A nanobody against an IS200/IS605 family transposase

The starting design was a nanobody of 120 residues, modelled with its CDR3 loop lying between the strands and helices of an IS200/IS605 family transposase from Ktedonobacter. The target sequence may represent just one domain of that protein. Structures and binding changes alike came from a computer model's assessment of each variant, and none was measured. Residues are numbered sequentially along each chain, without an antibody numbering scheme.

Target: MDYQSKSHAKFLILSHLIFVCKYRKKLLIHYGNETKGIFEGIAANSDFSFETLEVDQDHIHCLVQSEPRISPLAIVRKLKQESTVQLWKKHEKDLKRYFW

Starting design: QVKLQQSGGGLVQPGGSLRLSCAASESIDGIGIMGWYRQAPGNQRELVATIMYGFDPEYADSVKGRFTISRDNAKNTVYLQMNNLEPGDTAVYYCNLIDLWAIDGDDEYWGQGTQVTVSS

Here is the predicted structure of the unmutated complex.
Amino acid sequence: MDYQSKSHAKFLILSHLIFVCKYRKKLLIHYGNETKGIFEGIAANSDFSFETLEVDQDHIHCLVQSEPRISPLAIVRKLKQESTVQLWKKHEKDLKRYFW
Amino acid sequence: QVKLQQSGGGLVQPGGSLRLSCAASESIDGIGIMGWYRQAPGNQRELVATIMYGFDPEYADSVKGRFTISRDNAKNTVYLQMNNLEPGDTAVYYCNLIDLWAIDGDDEYWGQGTQVTVSS
């Protein structure tokens, strides 16, 4: 359907999100690539997508694309909660050494 | 940064019930891991119960069937319902929250502790 789908306007916004491992910077050294993959997987099944997603030694930097009606706080909550669960499932013993 | 305020402890007879509360000073939405620990005099702090998004709650064997952990994100509160209490449950109880990807605070928080005493 080439031009018959212009019956309404669509626009997207970009949200700049930074997640910080403030006191456990080595966590991203060990799990950075895995965390990046987890974030990408979460977005693939969600109502937002990443324009950019970068992980360094002490933070996760992303530009998130979504429709304006999607709350940036809801995106943050989903990313934090689901990534924590997925990392914990695989690495519970190691993660306990960083927290308990 | 989150501060945890505990309440609900006290003195109770064996067989009694108590409900512990742990109110967070800020939103706990997005925090996937919360728990209750206890420490009796002369003992190490031990895990009592955990609640994680995506998992059934887990309990220490000594409290299974008697204790229930729950969370209410709208009230920023974690609960521990303790039923059929025994003298061996006497301890200081601590709530704990883990925020793995902190934006502007710590990634682990502990409540101040709540005394529970079960005596005949």

In CDR3, the binder's W101 occupied a largely hydrophobic pocket that included target F19, L27, T35, I60 and L87, while A102 formed a backbone hydrogen bond with target V20. The binder's D99 made a salt bridge with target K80, and its D107 and E108 did so with target R24. CDR1 and CDR2 rested on a helical surface running from target R77 to K89, and framework residue Y37 hydrogen-bonded to target W100.

Round 1 combined I98→L and L100→F in CDR3, which the model said left the interface about as strong as before. The binder's L98 lay against target F99, as isoleucine had. Its F100 kept target T84 and F99 and also reached L27, L87 and W88. However, binder W101 lost target L87 and binder E108 lost its salt bridge, so gains and losses may have cancelled. Neither replacement was kept.

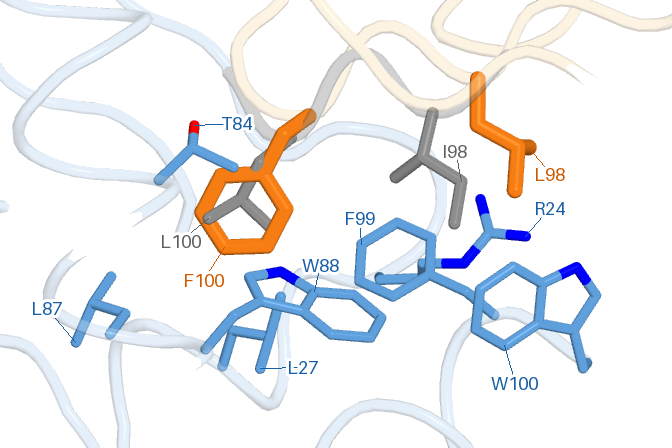
L100→F and I98→L near target L27, T84, W88 and F99, with old side chains in gray, new ones in orange and target residues in blue. Here and below, any dashes link polar atoms that lie close in one sampled model; a bond that most other predictions lack is treated as absent in the text.

Round 2 paired D29→K in CDR1 with A102→M in CDR3, and appeared neutral for predicted binding. The binder's D29 had touched target R77, whereas lysine found no lasting partner. Methionine preserved the backbone bond to target V20 and added contact with K22. The binder shifted, gaining a salt bridge from its E26 to target R77 but losing the hydrogen bond from its Y37 to target W100. The starting design stayed in place.

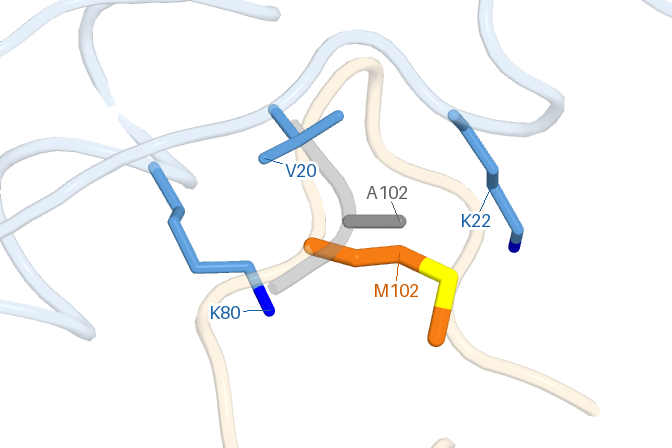
A102→M beside target V20, K22 and K80.

In round 3, the form carrying M52→V in CDR2 and I98→L in CDR3 was predicted to perform better than the best design so far. Each kept its aromatic partner, target W88 for V52 and target F99 for L98. Elsewhere, binder I33 gained contact with target F99 and binder I103 with target L17. Compact valine may have let the surfaces settle together, although its effect was not isolated. Both replacements were carried forward.

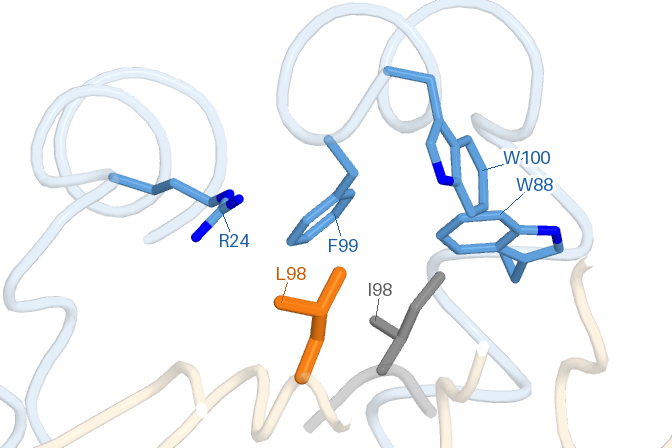
I98→L among target R24, W88, F99 and W100.

With G30→R in CDR1 and D107→Y in CDR3, round 4 was expected to lower affinity sharply. The binder's G30 had grazed target R77, K80 and Q81, and its D107 had lain along target C21, K22 and Y23, hydrogen-bonding to the backbone there. The variant had no reliable placement on the target. Adding positive charge and removing negative charge near basic target residues could both have hurt, as could the extra bulk. The pair was discarded.

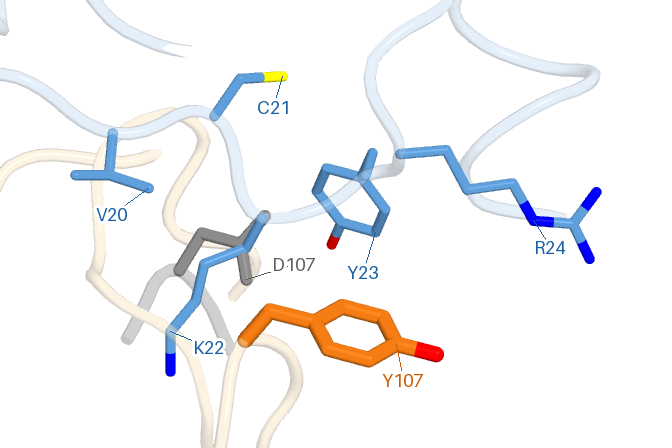
D107→Y beside the target stretch from V20 to R24.

Round 5 tested E58→K in CDR2, which the model said weakened the interface. The binder's glutamate had formed a salt bridge with target K96 while sitting near the like charge of E92. Lysine bridged to target E92 instead, and binder Y53 lost a hydrogen bond to target Q81. Exchanging one salt bridge for another was apparently a poor trade, perhaps because it put a positive charge near target K96. Glutamate was retained.

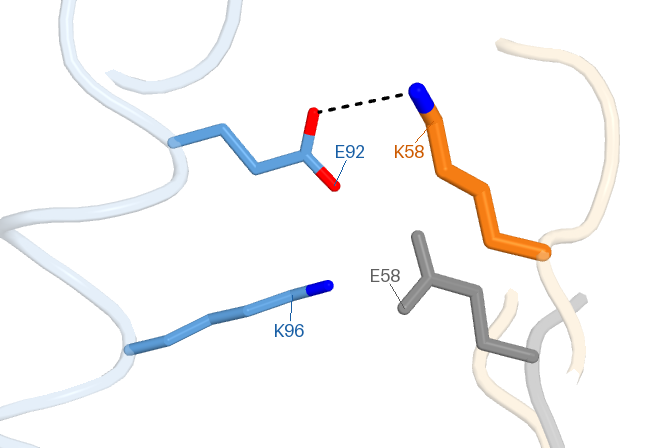
E58→K near target E92 and K96.

In round 6, G105→L in CDR3 appeared to compromise predicted binding. Glycine had only brushed target K22, while leucine rested on target R24 and the binder moved. CDR1 gained polar contacts with target R77 and Q81, but binder I33 lost target F99, and binder L47 and T50 lost target W100. The loop may have needed glycine's small size or flexibility to preserve that aromatic packing, and leucine was dropped.

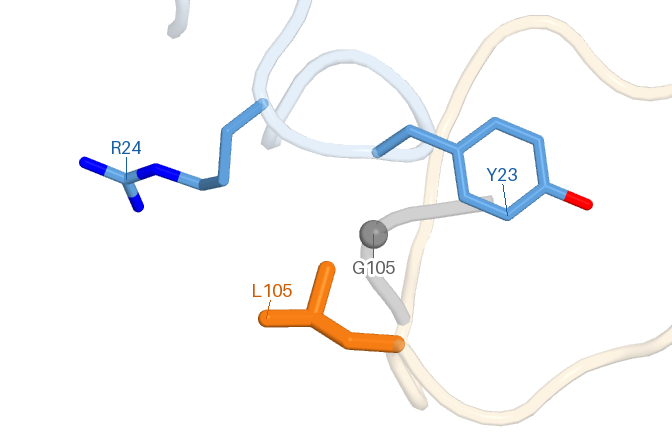
G105→L near target Y23 and R24, with the earlier binder superimposed on the new pose.

In round 7, the form with W101→F and A102→P, both in CDR3, performed better in the prediction than the best design so far. Phenylalanine gave up tryptophan's hydrogen bond to target S83 and its contacts with C21 and L28, but kept F19, L27, T35, I60 and L87 and lay against K80 and S83. Proline retained the backbone bond to target V20 and also packed against that residue. A smaller ring may have fitted the pocket well, and proline may have stiffened the loop, but their contributions could not be separated. Both were kept.

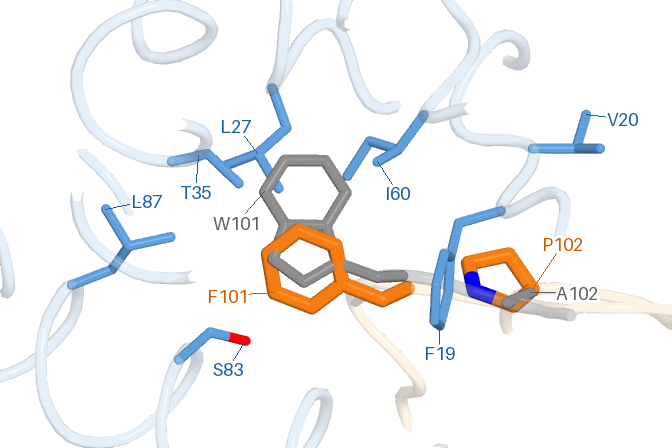
W101→F and A102→P among target F19, V20, L27, T35, I60, S83 and L87.

Round 8 brought E58→D in CDR2 and L98→S in CDR3, and affinity was expected to decrease. Aspartate kept the salt bridge with target K96 and no longer sat close to E92, while serine still touched target F99. These contacts did not explain the decline, though small, polar serine would offer an aromatic ring less hydrophobic surface than leucine. Neither replacement was adopted.

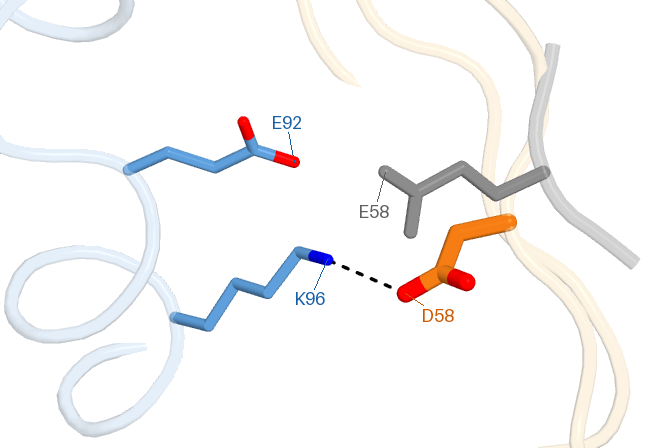
E58→D near target E92 and K96.

Round 9 made D29→Y and I33→T in CDR1, and the model judged the interface weaker. Tyrosine lay against target Q81, whereas aspartate had touched R77. The binder's I33 had spanned target T84, W88 and W100, but threonine reached only W100. Binder F55 also lost target V85, and binder E108 its salt bridge to target R24. Reduced packing was a plausible cause, though this round could not assign it to either replacement. Both were set aside.

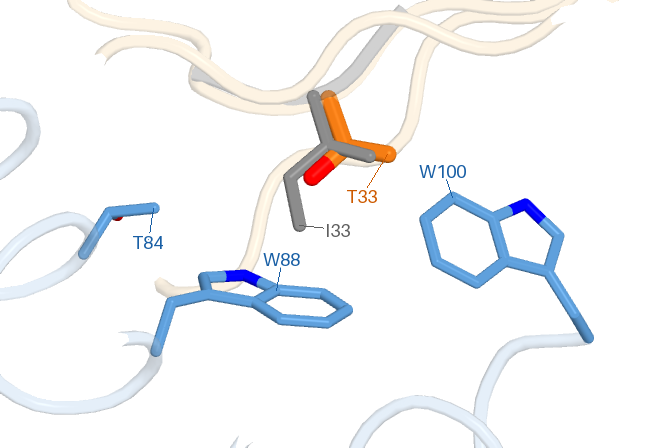
I33→T beside target T84, W88 and W100.

In round 10, F101→I in CDR3 appeared to reduce predicted binding. Isoleucine touched only target F19 and F39, giving up the phenyl ring's contacts with L27, T35, I60, K80, S83 and L87. Since tryptophan and phenylalanine had both reached across this pocket, the result suggested that it needed a broad side chain as well as a hydrophobic one. Phenylalanine stayed.

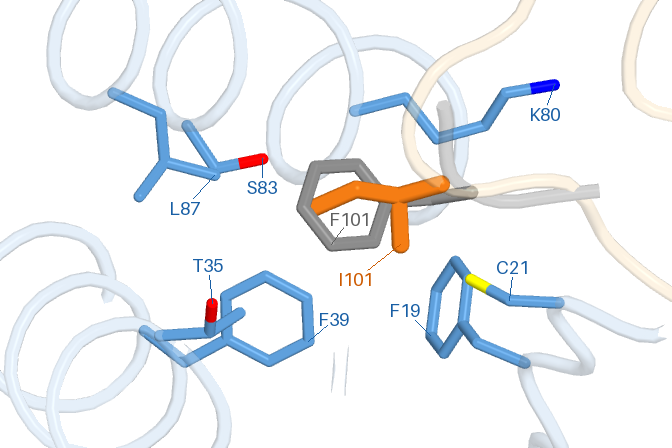
F101→I in the pocket around target F19, T35, F39, S83 and L87.

In round 11, the form with Y53→F in CDR2 and L100→Y in CDR3 was predicted to perform far worse than the best design so far. The binder's Y53 had rested on target Q81 and V85, and its L100 on target T84 and F99, but the variant could not be placed with confidence. Phenylalanine at binder position 100 had been tolerated in an earlier design, so ring size alone seemed an incomplete explanation. Adding a hydroxyl there or removing one at position 53 might have been responsible. Neither was kept.

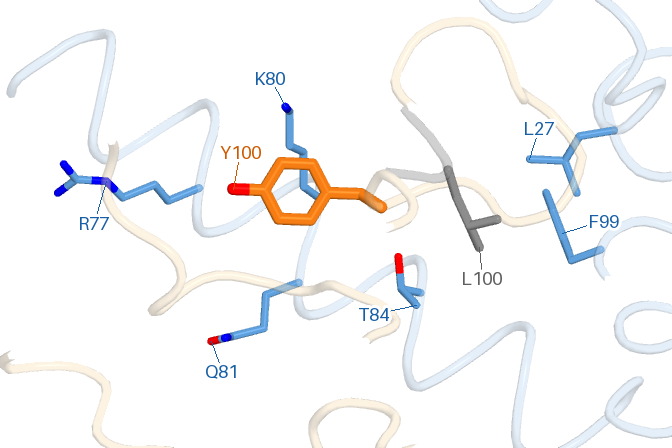
L100→Y near target L27, K80, T84 and F99, with the variant superimposed on the earlier design's pose.

Round 12 tested I33→T alone in CDR1, and affinity was expected to fall. As in round 9, threonine held on to target W100 but lost T84 and W88. This replacement was therefore unfavorable by itself, probably because a shorter, more polar side chain could not span the space between the two target tryptophans. Isoleucine was retained.

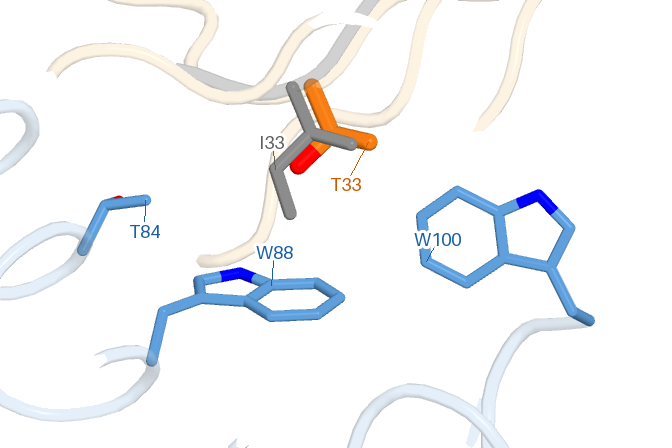
I33→T alone, with target T84, W88 and W100.

Round 13 joined D29→V in CDR1 to I103→T in CDR3, which the model said strengthened the interface. Valine lost aspartate's contact with target R77 and found no consistent substitute. Threonine kept target F19 but no longer reached V76. The contacts offered no explanation for the gain, and neither replacement was tested alone. Both were carried forward.

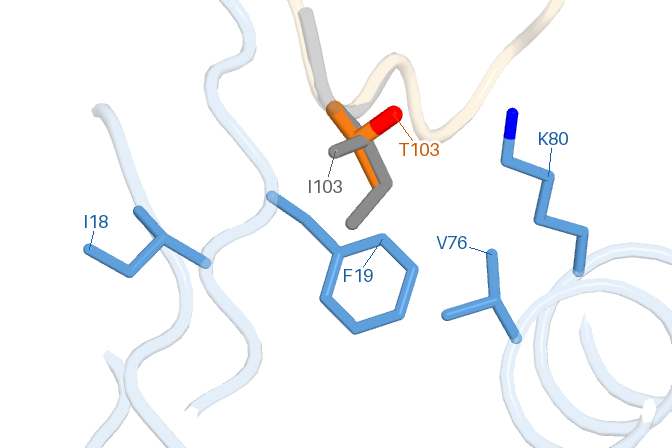
I103→T near target I18, F19, V76 and K80.

In round 14, F55→Y in CDR2 with D107→W in CDR3 appeared to impair predicted binding. Tyrosine kept target W88 and K89 but lost V85. Tryptophan lay against target Y23, R24 and F99, at the cost of aspartate's salt bridge with R24. The added aromatic surface may have been too little compensation for the lost charge pair and valine contact. The pair was dropped.

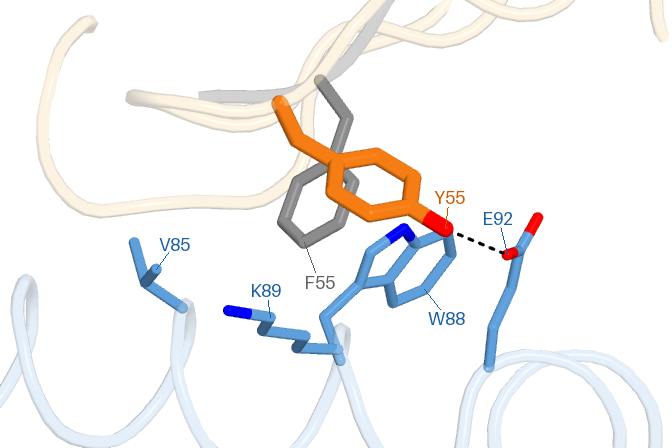
F55→Y beside target V85, W88, K89 and E92.

In round 15, the form with G30→S in CDR1 and L98→G in CDR3 was predicted to perform worse than the best design so far. Serine made a backbone hydrogen bond to target Q81, which glycine had only skimmed. Leucine had packed against target R24 and F99, whereas G98 hardly met F99. Together with round 8, this suggested a need for hydrophobic bulk at binder position 98, although both rounds included a second replacement. The variant was discarded.

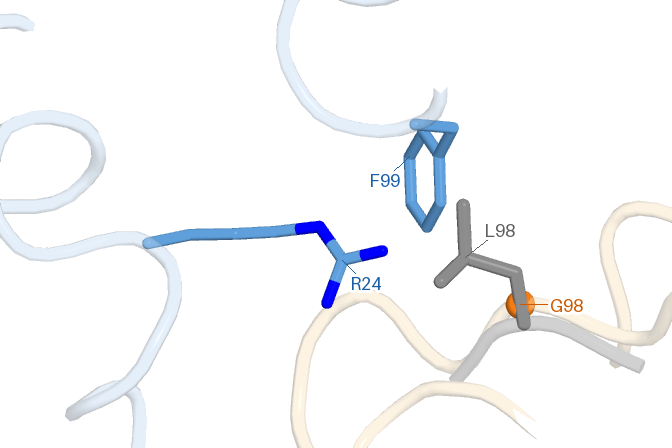
L98→G near target R24 and F99.

With F101→V and G105→W in CDR3, round 16 was expected to cut affinity severely. The binder's F101 had filled the pocket around target F19, and its G105 had passed lightly by target V20, K22 and Y23. No dependable pose emerged for the variant. Valine probably underfilled the pocket while tryptophan crowded the loop, in line with the single replacements of rounds 10 and 6. Neither was adopted.

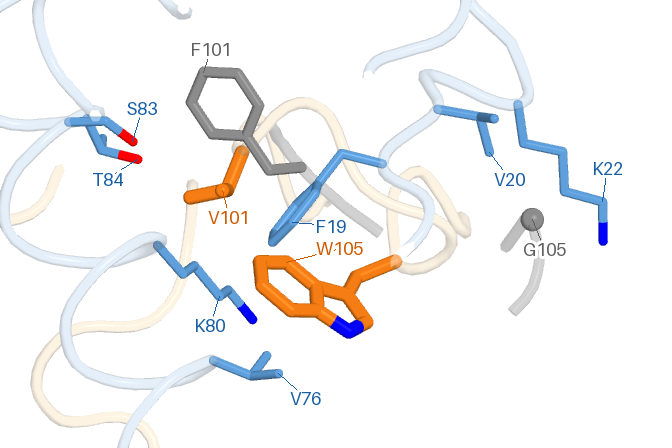
F101→V and G105→W near target F19, V20, K22, K80 and S83.

Round 17 introduced G30→D in CDR1, and the model found the interface stronger. A glancing contact with target Q81 became a backbone hydrogen bond. Serine had made such a bond too, in a variant possibly held back by L98→G. Aspartate's charge may also have suited nearby target R77 and K80, although no salt bridge from it was seen. The replacement was kept.

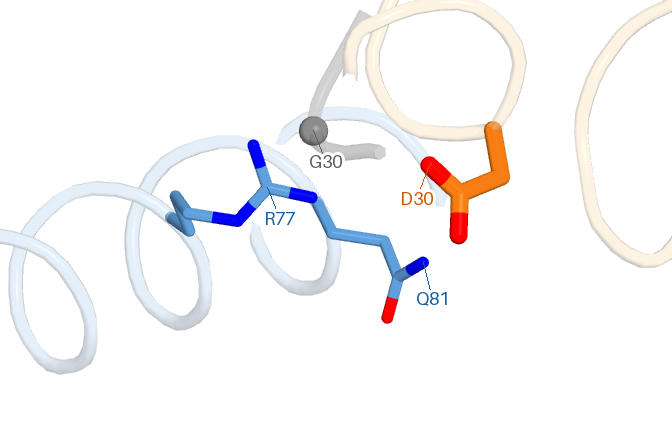
G30→D near target R77 and Q81, with the earlier binder superimposed on the new pose.

This was the best design overall, carrying D29→V, G30→D, M52→V, I98→L, W101→F, A102→P and I103→T. Its interface was modelled with confidence, and it was predicted to bind far better than the starting design.

Final design: QVKLQQSGGGLVQPGGSLRLSCAASESIVDIGIMGWYRQAPGNQRELVATIVYGFDPEYADSVKGRFTISRDNAKNTVYLQMNNLEPGDTAVYYCNLLDLFPTDGDDEYWGQGTQVTVSS

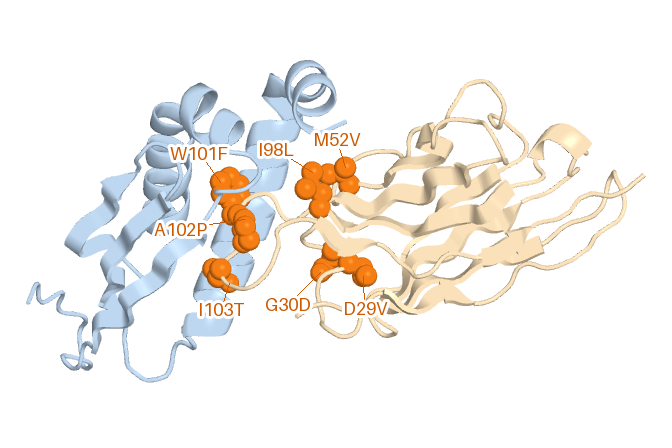
The whole final complex, with the target in pale blue, the binder in pale orange and side chains that differ from the start as orange spheres.

Against this target, the predictions favored an aromatic anchor at binder position 101, filling the pocket of target F19, L27, T35, I60 and L87. Phenylalanine served best in combination with proline at 102, whose backbone bonded to target V20. They also favored hydrophobic side chains around target W88 and W100, most clearly binder I33, supported by V52, F55 and L98. Around this packing, the preferred design met basic target residues with acids: binder E58 with target K96, binder D99 with target K80, and binder D107 and E108 with target R24. Aspartate at binder position 30 was favored beside target Q81.

Single replacements argued against isoleucine at binder position 101, threonine at 33, lysine at 58 and leucine in place of G105. Paired replacements cautioned, less conclusively, against small residues at 98, aromatic residues at 107, arginine at 30, and tyrosine at 100 together with phenylalanine at 53. Extra contacts did not reliably improve predicted binding, particularly when they came at the expense of existing packing or salt bridges.